# Fitting a nanobody to an Impact N-terminal domain

Charged and polar groups are already well served by water, so a binder that covers them must offer good partners in return. That is the problem at this site, where strands, loops and helix ends mix acidic and basic side chains with a few oily ones. The target is an Impact N-terminal domain-containing protein from Ignavibacteria, possibly just one domain of it.

Target sequence: MKIQPYKTLKSYIKSDLKEKKSIFLAKAYPVGNKDEVANILINLKKIHYDASHLCYAYRLLSGKSKFSDAGEPSGTAGIRILNAINHFGLENCLLVVIRYFGGTKLGIGSLGKAYYSVAFQVLSESNIITKKPFLQAEMKLPLASFNKLKSVLASNQIKVVETVYNSEISFKLQIPFELLGKIKSKMMEILKGEVVIAVKDEIIYK

Starting nanobody (VHH): QVQLVESGGGLVQAEGSLRLSCLVSGDVSPSDLDGWYRQAPGKQREFVARIMEDGDTNYADSVRGRFTISKDNSKKTLYLQMGSLQPEDTAVYYCRLMTKLVYWGQGTQVTVSS

Structure prediction before any mutation:
């Protein structure tokens, strides 16, 4: 799996669209996993128990995506909602569209357009952020090398999370994922191999 | 019964300022009162500003930097501070409350003369 920045919603947002007499309520959520998706859908189904349809799509950073037409004609709801998510290039996003039928039938084309339009609208009204991958690392080095290291870290905008002083200096760092190789090479060069670098496997997105 | 009452509209010169208020009454959560929209003659209702539950805000590009949305949950009131007004801001302004149902106020007219 390629590790790279991704776009997502900063926070929950909702919007609505009326087409003929039908009301389409769009609710979009940042989500991290299928359990969060399931919990949101359970709660929404309780709130909107009397809705005509509760359709949705989601995309997770893990690569999982899904959509549901929830009894609308095949291809009129879920895939249209997913297409809106994909248009904005979002990961870790659940978008639910709840329809209350108002007594006037929509043709299949108009129905599909309504689902896409309200999904597009809620995302266009949202705050979209980019999350970047970071690695946590620990470095140990002689005290005499501190100023050389500090200069390199500052010029690459690397955050020092913690410093421990003993017979040598230990740092806990958050290194941008794309810079890991460059930083490792530069440290080995500057410190002539007298640095110990331990990188944690966990990716942090922020 | 849920009611939304907009106020604070009126006639103002270009570059002027207005502050709109939207008071909600009835048995609803103030957290559901979250947006301002507007409708100019002959146009569709369009998004102006939104305030999220976490306090973050979002604005239409045409008003960003000129308008400020805010909310007082204790007073069940949503505000729109409008600065540097231009003739194209002329519209009826509506607040929105969205629970299971969607509620709109009656609207308040804003007219910006050149």

All structures and outcomes here come from a structural model, so they are plausible predictions that no experiment has checked.

Each candidate makes one swap in the nanobody and is compared with the baseline, the best design so far. The first baseline is the starting nanobody, which the model cannot place reliably on the target. Residues are numbered sequentially along each chain, without an antibody numbering scheme, and CDR1, CDR2 and CDR3 are the nanobody's binding loops.

## Candidate 1

How does glutamine in place of Arg96, in CDR3, affect the predicted favourability of binding?

Result: It goes down. Glutamine is polar but shorter than arginine and uncharged. Neither design settles into a trustworthy position, so no particular contact can be blamed.

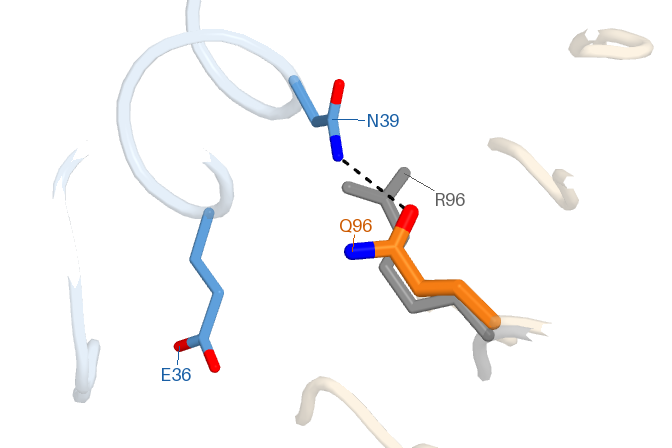
Glutamine in place of Arg96 near target Glu36 and Asn39, with the old binder laid onto the new pose and the old side chain gray, the new one orange and target residues blue. Here and below, any dashes link polar atoms that lie close in one sampled model; the discussion ignores those that don't recur across predictions.

## Candidate 2

Does threonine in place of Arg96 reduce the binder's predicted affinity?

Result: Yes, it reduces it. A short, branched alcohol replaces a long, positive side chain in CDR3. The binder's placement remains uncertain, and arginine stays.

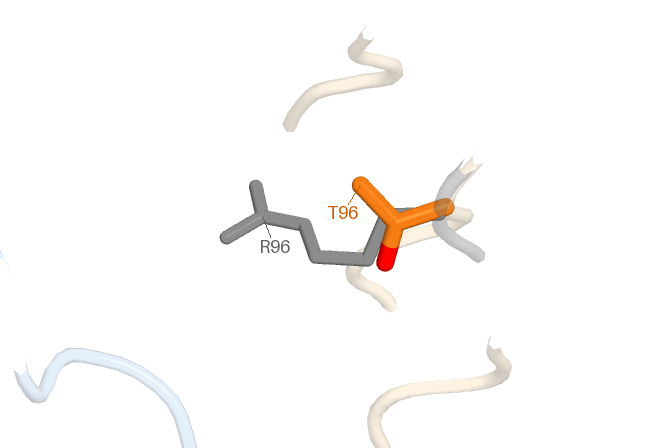
Threonine in place of Arg96, with the old binder laid onto the new pose and no target residue near enough to draw.

## Candidate 3

Would you expect valine in place of Thr99, in CDR3, to loosen the binder's hold?

Result: Yes, the modelled hold loosens. Valine keeps threonine's shape but trades its hydroxyl for a methyl. The hydroxyl may matter, though neither design is placed well enough to show why.

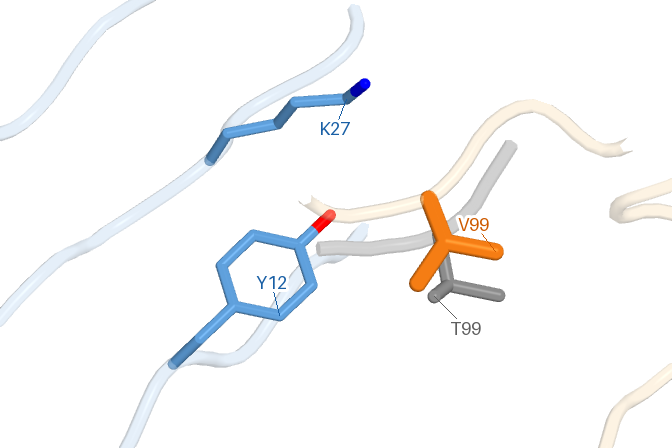
Valine in place of Thr99 near target Tyr12 and Lys27, with the old binder laid onto the new pose.

## Candidate 4

Does glutamine in place of Met98, in CDR3, outperform the baseline at binding?

Result: No, they are predicted to perform alike. The candidate does take up a definable position: Gln98 lies against target Lys14 and Ser15, and its backbone hydrogen-bonds to Lys14. That brings no clear advantage, so methionine stays.

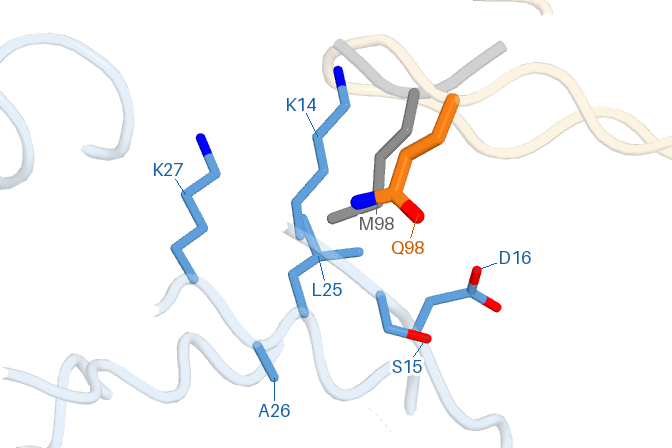
Glutamine in place of Met98, with target Lys14, Ser15, Asp16 and Leu25 among the residues drawn.

## Candidate 5

In your view, does serine in place of Arg96 make the binder stick better?

Result: No, predicted binding gets worse. Serine keeps a hydrogen-bonding group but gives up the charge and most of the reach. There is again no dependable arrangement from which to read contacts.

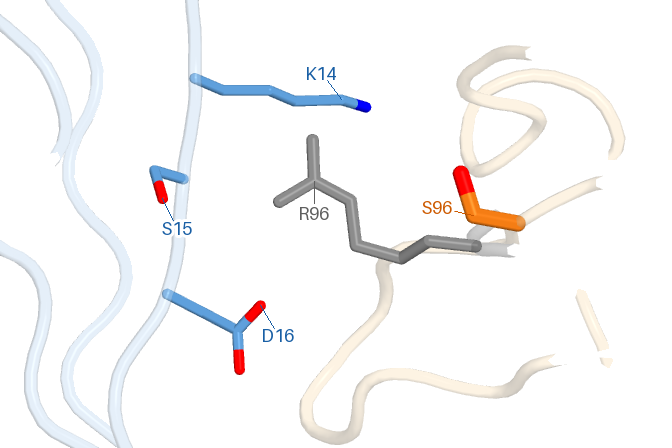
Serine in place of Arg96, beside target Lys14, Ser15 and Asp16.

## Candidate 6

True or false: isoleucine in place of Arg96 would cost the binder some binding.

Result: True, binding is predicted to suffer. The complex stays ill-defined. A hydrophobic replacement falls short just as the polar ones do, which suggests that arginine's charge or length is useful.

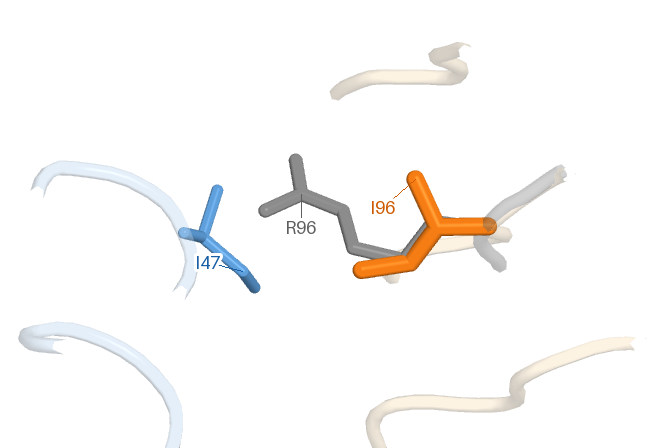
Isoleucine in place of Arg96 near target Ile47, with the old binder laid onto the new pose.

## Candidate 7

What does methionine in place of Asn58, in CDR2, do to the computed favourability of binding?

Result: It goes down. A compact polar amide becomes a longer, oily chain. With neither design reliably placed, contacts offer no explanation, and the starting nanobody remains the baseline.

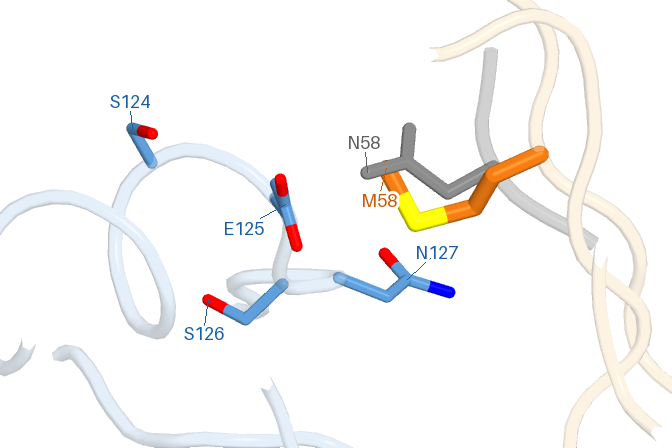
Methionine in place of Asn58, beside target Ser124, Glu125, Ser126 and Asn127.

## Candidate 8

Does phenylalanine in place of Leu101, in CDR3, reduce predicted affinity?

Result: No, it raises it, and this candidate becomes the baseline. The binder now adopts a credible position, yet Phe101 makes no lasting contact with the target. The ring may help indirectly by steadying CDR3, but the contacts do not explain the gain.

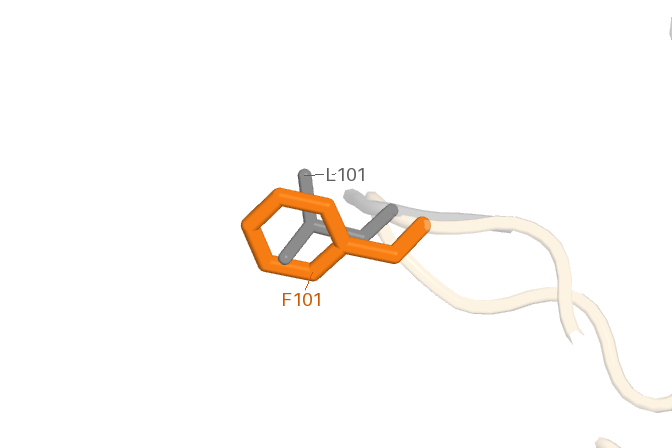
Phenylalanine in place of Leu101, with no target residue near enough to draw.

## Candidate 9

Would you expect aspartate in place of Ser31, in CDR1, to loosen the hold?

Result: No, the predicted hold is about the same. Neither side chain consistently reaches the target, so the added charge probably faces water. Elsewhere, binder Arg50 stops resting against target Glu125, at no evident cost. Serine stays.

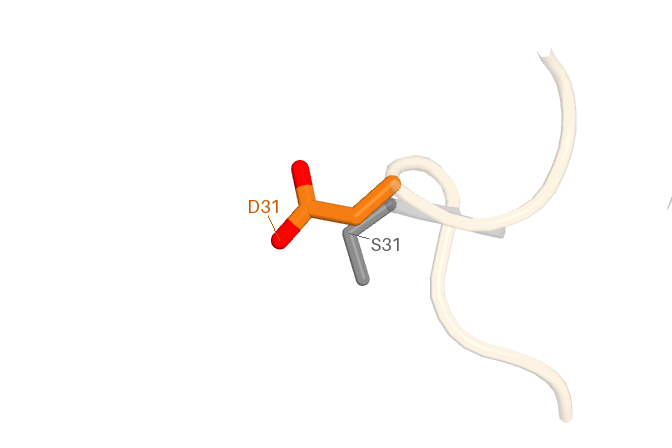
Aspartate in place of Ser31, with no target residue close enough to show.

## Candidate 10

Does asparagine in place of Arg96 outperform the baseline?

Result: No, it is predicted to do far worse. In this baseline, Arg96 hydrogen-bonds to the backbone of target Lys14 and forms a salt bridge with target Asp16. With asparagine, the binder no longer has a reliable placement. A short, neutral side chain probably cannot do arginine's job, a reading that fits the earlier swaps here too.

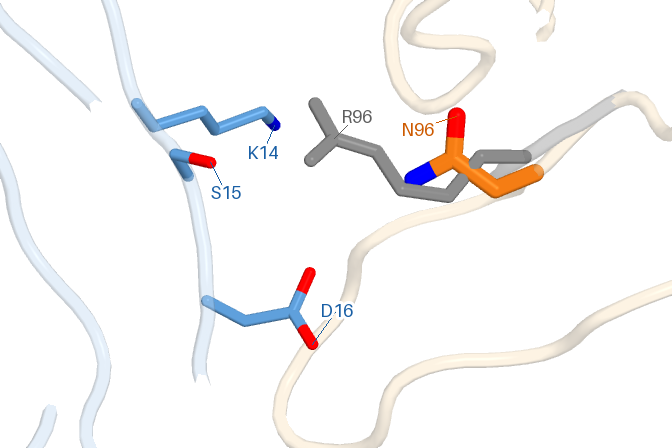
Asparagine in place of Arg96, laid onto the earlier design's pose beside target Lys14, Ser15 and Asp16.

## Candidate 11

Does aspartate in place of Met98 help the binder stick?

Result: No, modelled binding becomes far worse. Met98 lies across target Lys14, Ser15, Asp16 and Leu25, with a backbone hydrogen bond to Lys14. The aspartate version cannot be positioned with confidence. A negative charge is likely unwelcome beside acidic Asp16 and oily Leu25, whereas neutral glutamine was tolerated in the starting design.

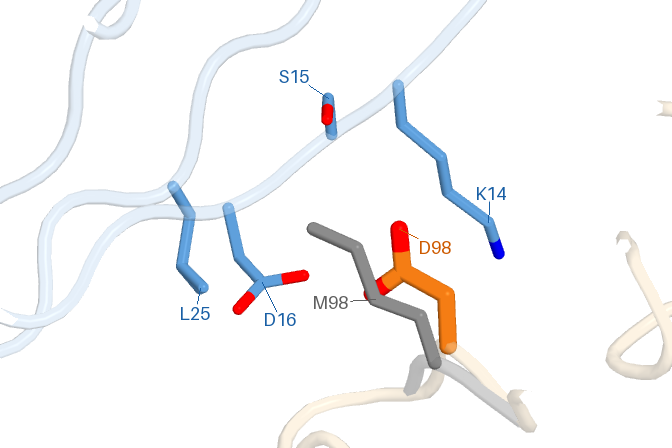
Aspartate in place of Met98, laid onto the earlier design's pose beside target Lys14, Ser15, Asp16 and Leu25.

## Candidate 12

True or false: glutamate in place of Asp56, in CDR2, would cost some binding.

Result: True, and the predicted loss is large. Asp56 sits against target Lys10, forms a salt bridge with it and hydrogen-bonds to target Asn127. Glutamate keeps the charge, yet the complex becomes uncertain. Its extra carbon may carry the acid group past the spot where it can serve both partners.

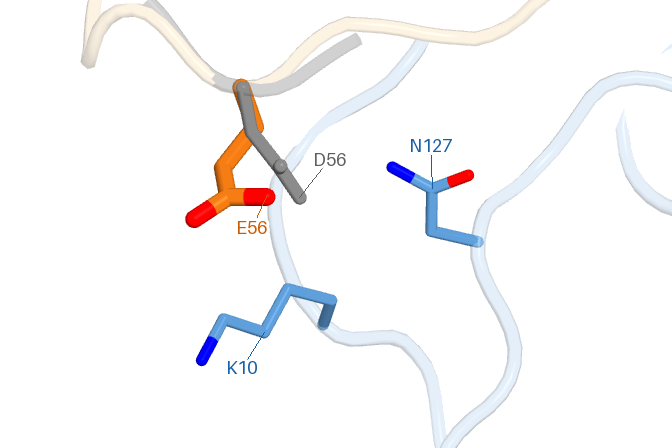
Glutamate in place of Asp56, beside target Lys10 and Asn127.

## Candidate 13

How is the predicted favourability of binding affected by arginine in place of Lys100, in CDR3?

Result: It is essentially unaffected. Both side chains form a salt bridge with target Asp50. Lysine leans on target His48 and Tyr100, while arginine leans on target Ile47, and binder Arg50 again loses its close fit against target Glu125. Positive charge seems to matter more here than exact shape. Lysine stays.

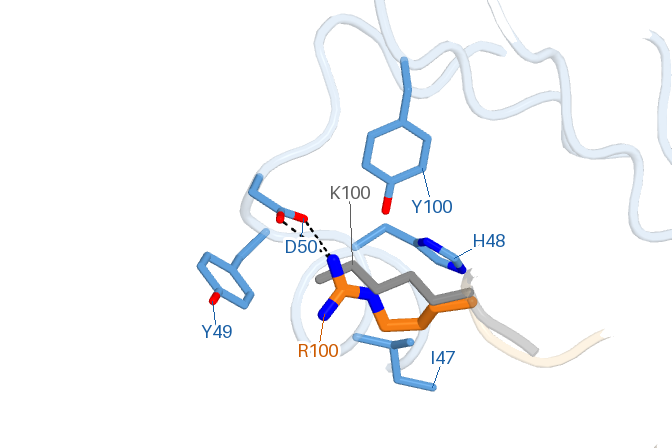
Arginine in place of binder Lys100, beside target Ile47, His48, Tyr49, Asp50 and Tyr100.

## Candidate 14

Does tyrosine in place of Asn58 reduce the computed affinity?

Result: Yes, it reduces it sharply. Asn58 hydrogen-bonds to the backbone of target Glu125 and Ser126 and touches target Asn127. With tyrosine, the model loses any firm placement. Since methionine also fared worse, there may be little room for a large side chain so near the target's backbone.

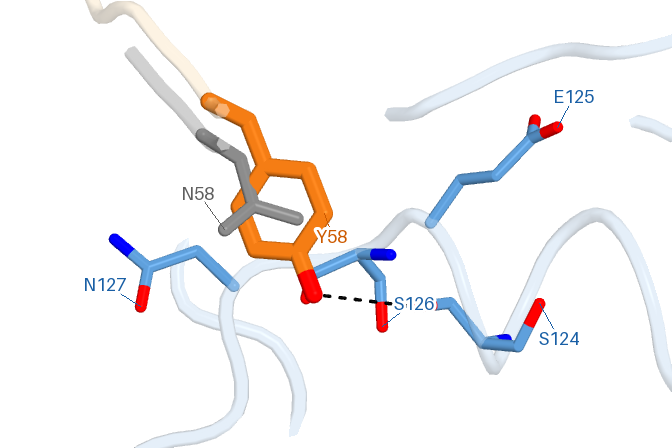
Tyrosine in place of Asn58, beside target Ser124, Glu125, Ser126 and Asn127.

## Candidate 15

Would you expect phenylalanine in place of Met98 to loosen the hold?

Result: No, it is predicted to tighten it, and this candidate becomes the baseline. Phe98 keeps the backbone hydrogen bond to target Lys14 and still covers Lys14, Ser15 and Leu25, though no longer Asp16. Binder Phe101 now meets target Tyr100, while binder Arg96 loses its salt bridge with target Asp16.

A rigid, nonpolar ring plausibly suits the surface around Leu25 better than methionine, glutamine or aspartate. The gain also suggests that Arg96 can be useful without that salt bridge.

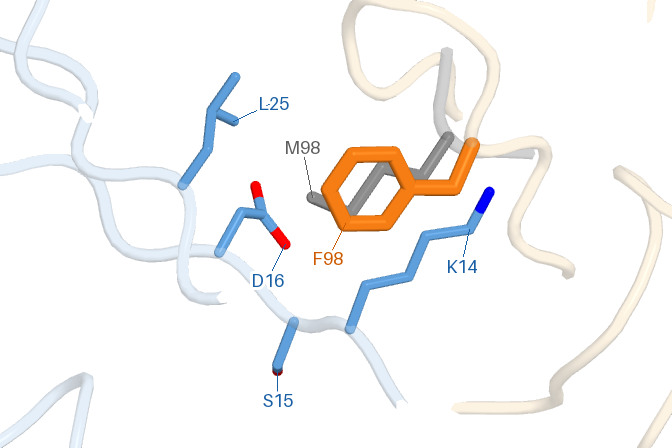
Phenylalanine in place of Met98, beside target Lys14, Ser15, Asp16 and Leu25.

## Candidate 16

Does serine in place of Asn58 outperform the baseline?

Result: Yes, it is predicted to outperform it, and it becomes the new baseline. Ser58 keeps the hydrogen bond to the backbone of target Glu125 but gives up the contacts with Ser126 and Asn127. Binder Arg50 also fits less closely against target Glu125.

In exchange, target Ser11 gains contact with binder Met52 and hydrogen bonds from binder Asp54 and Asp56. The smaller residue may let CDR2 settle closer, consistent with the poorer showing of methionine and tyrosine.

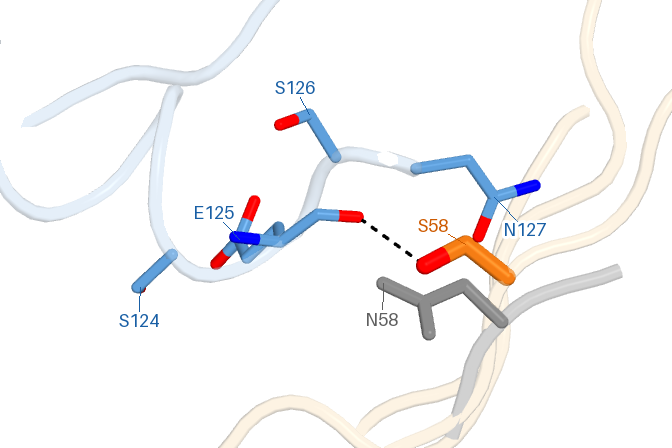
Serine in place of Asn58, beside target Ser124, Glu125, Ser126 and Asn127.

## Candidate 17

Would you say that glutamine in place of Leu33, in CDR1, makes the binder stick better?

Result: No, predicted binding gets worse. Leu33 has no persistent target contact, whereas Gln33 touches target Lys14 and hydrogen-bonds to its backbone. The backbone of binder Thr99 also gains a bond to Lys14.

However, binder Arg50 loses its own bond to the Lys14 backbone and trades its salt bridge with target Glu125 for a bond to that residue's backbone. Binder Met52 also leaves target Ser11. Glutamine appears to displace a more valuable arrangement, so leucine stays.

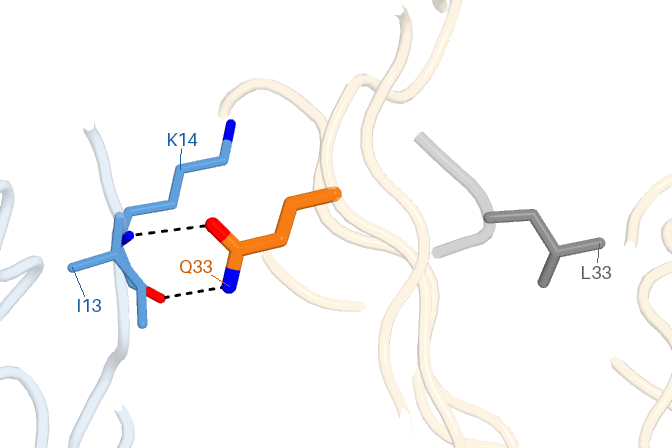
Glutamine in place of Leu33 near target Ile13 and Lys14, with the old binder laid onto the new pose.

## What does this target want from a binder?

The best design is candidate 16, carrying phenylalanine in place of Leu101, phenylalanine in place of Met98 and serine in place of Asn58. It is predicted to bind far better than the starting nanobody, although its modelled interface is only moderately certain.

Final sequence: QVQLVESGGGLVQAEGSLRLSCLVSGDVSPSDLDGWYRQAPGKQREFVARIMEDGDTSYADSVRGRFTISKDNSKKTLYLQMGSLQPEDTAVYYCRLFTKFVYWGQGTQVTVSS

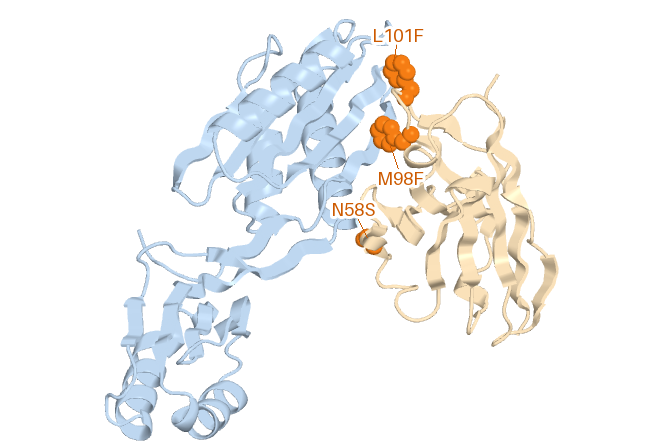
The final complex, with the target pale blue, the binder pale orange and the side chains that differ from the start as orange spheres.

The predictions favor a binder that engages the strand around target Lys14. Binder Arg50, Arg96 and the backbone of Phe98 all hydrogen-bond to that residue, and binder Asp32 pairs with its charge. Position 96 does best with long, positive arginine, and position 98 with an aromatic ring lying over target Leu25. Phenylalanine is also favored at binder position 101, ending up against target Tyr100.

Around that strand, the predictions favor matched charges and a close fit. Binder position 56 needs the short reach of aspartate for target Lys10, Ser11 and Asn127. Position 58 suits a small polar residue facing the backbone of target Glu125, a residue also held by binder Tyr37, Phe47 and Arg50. Binder position 100 accepts lysine or arginine opposite target Asp50.

In the binder, the predictions argue against shorter, neutral residues at 96, an acid at 98, a longer acid at 56, bulk at 58 and valine at 99. They also discourage glutamine at 33, where a new hydrogen bond comes at the expense of established ones.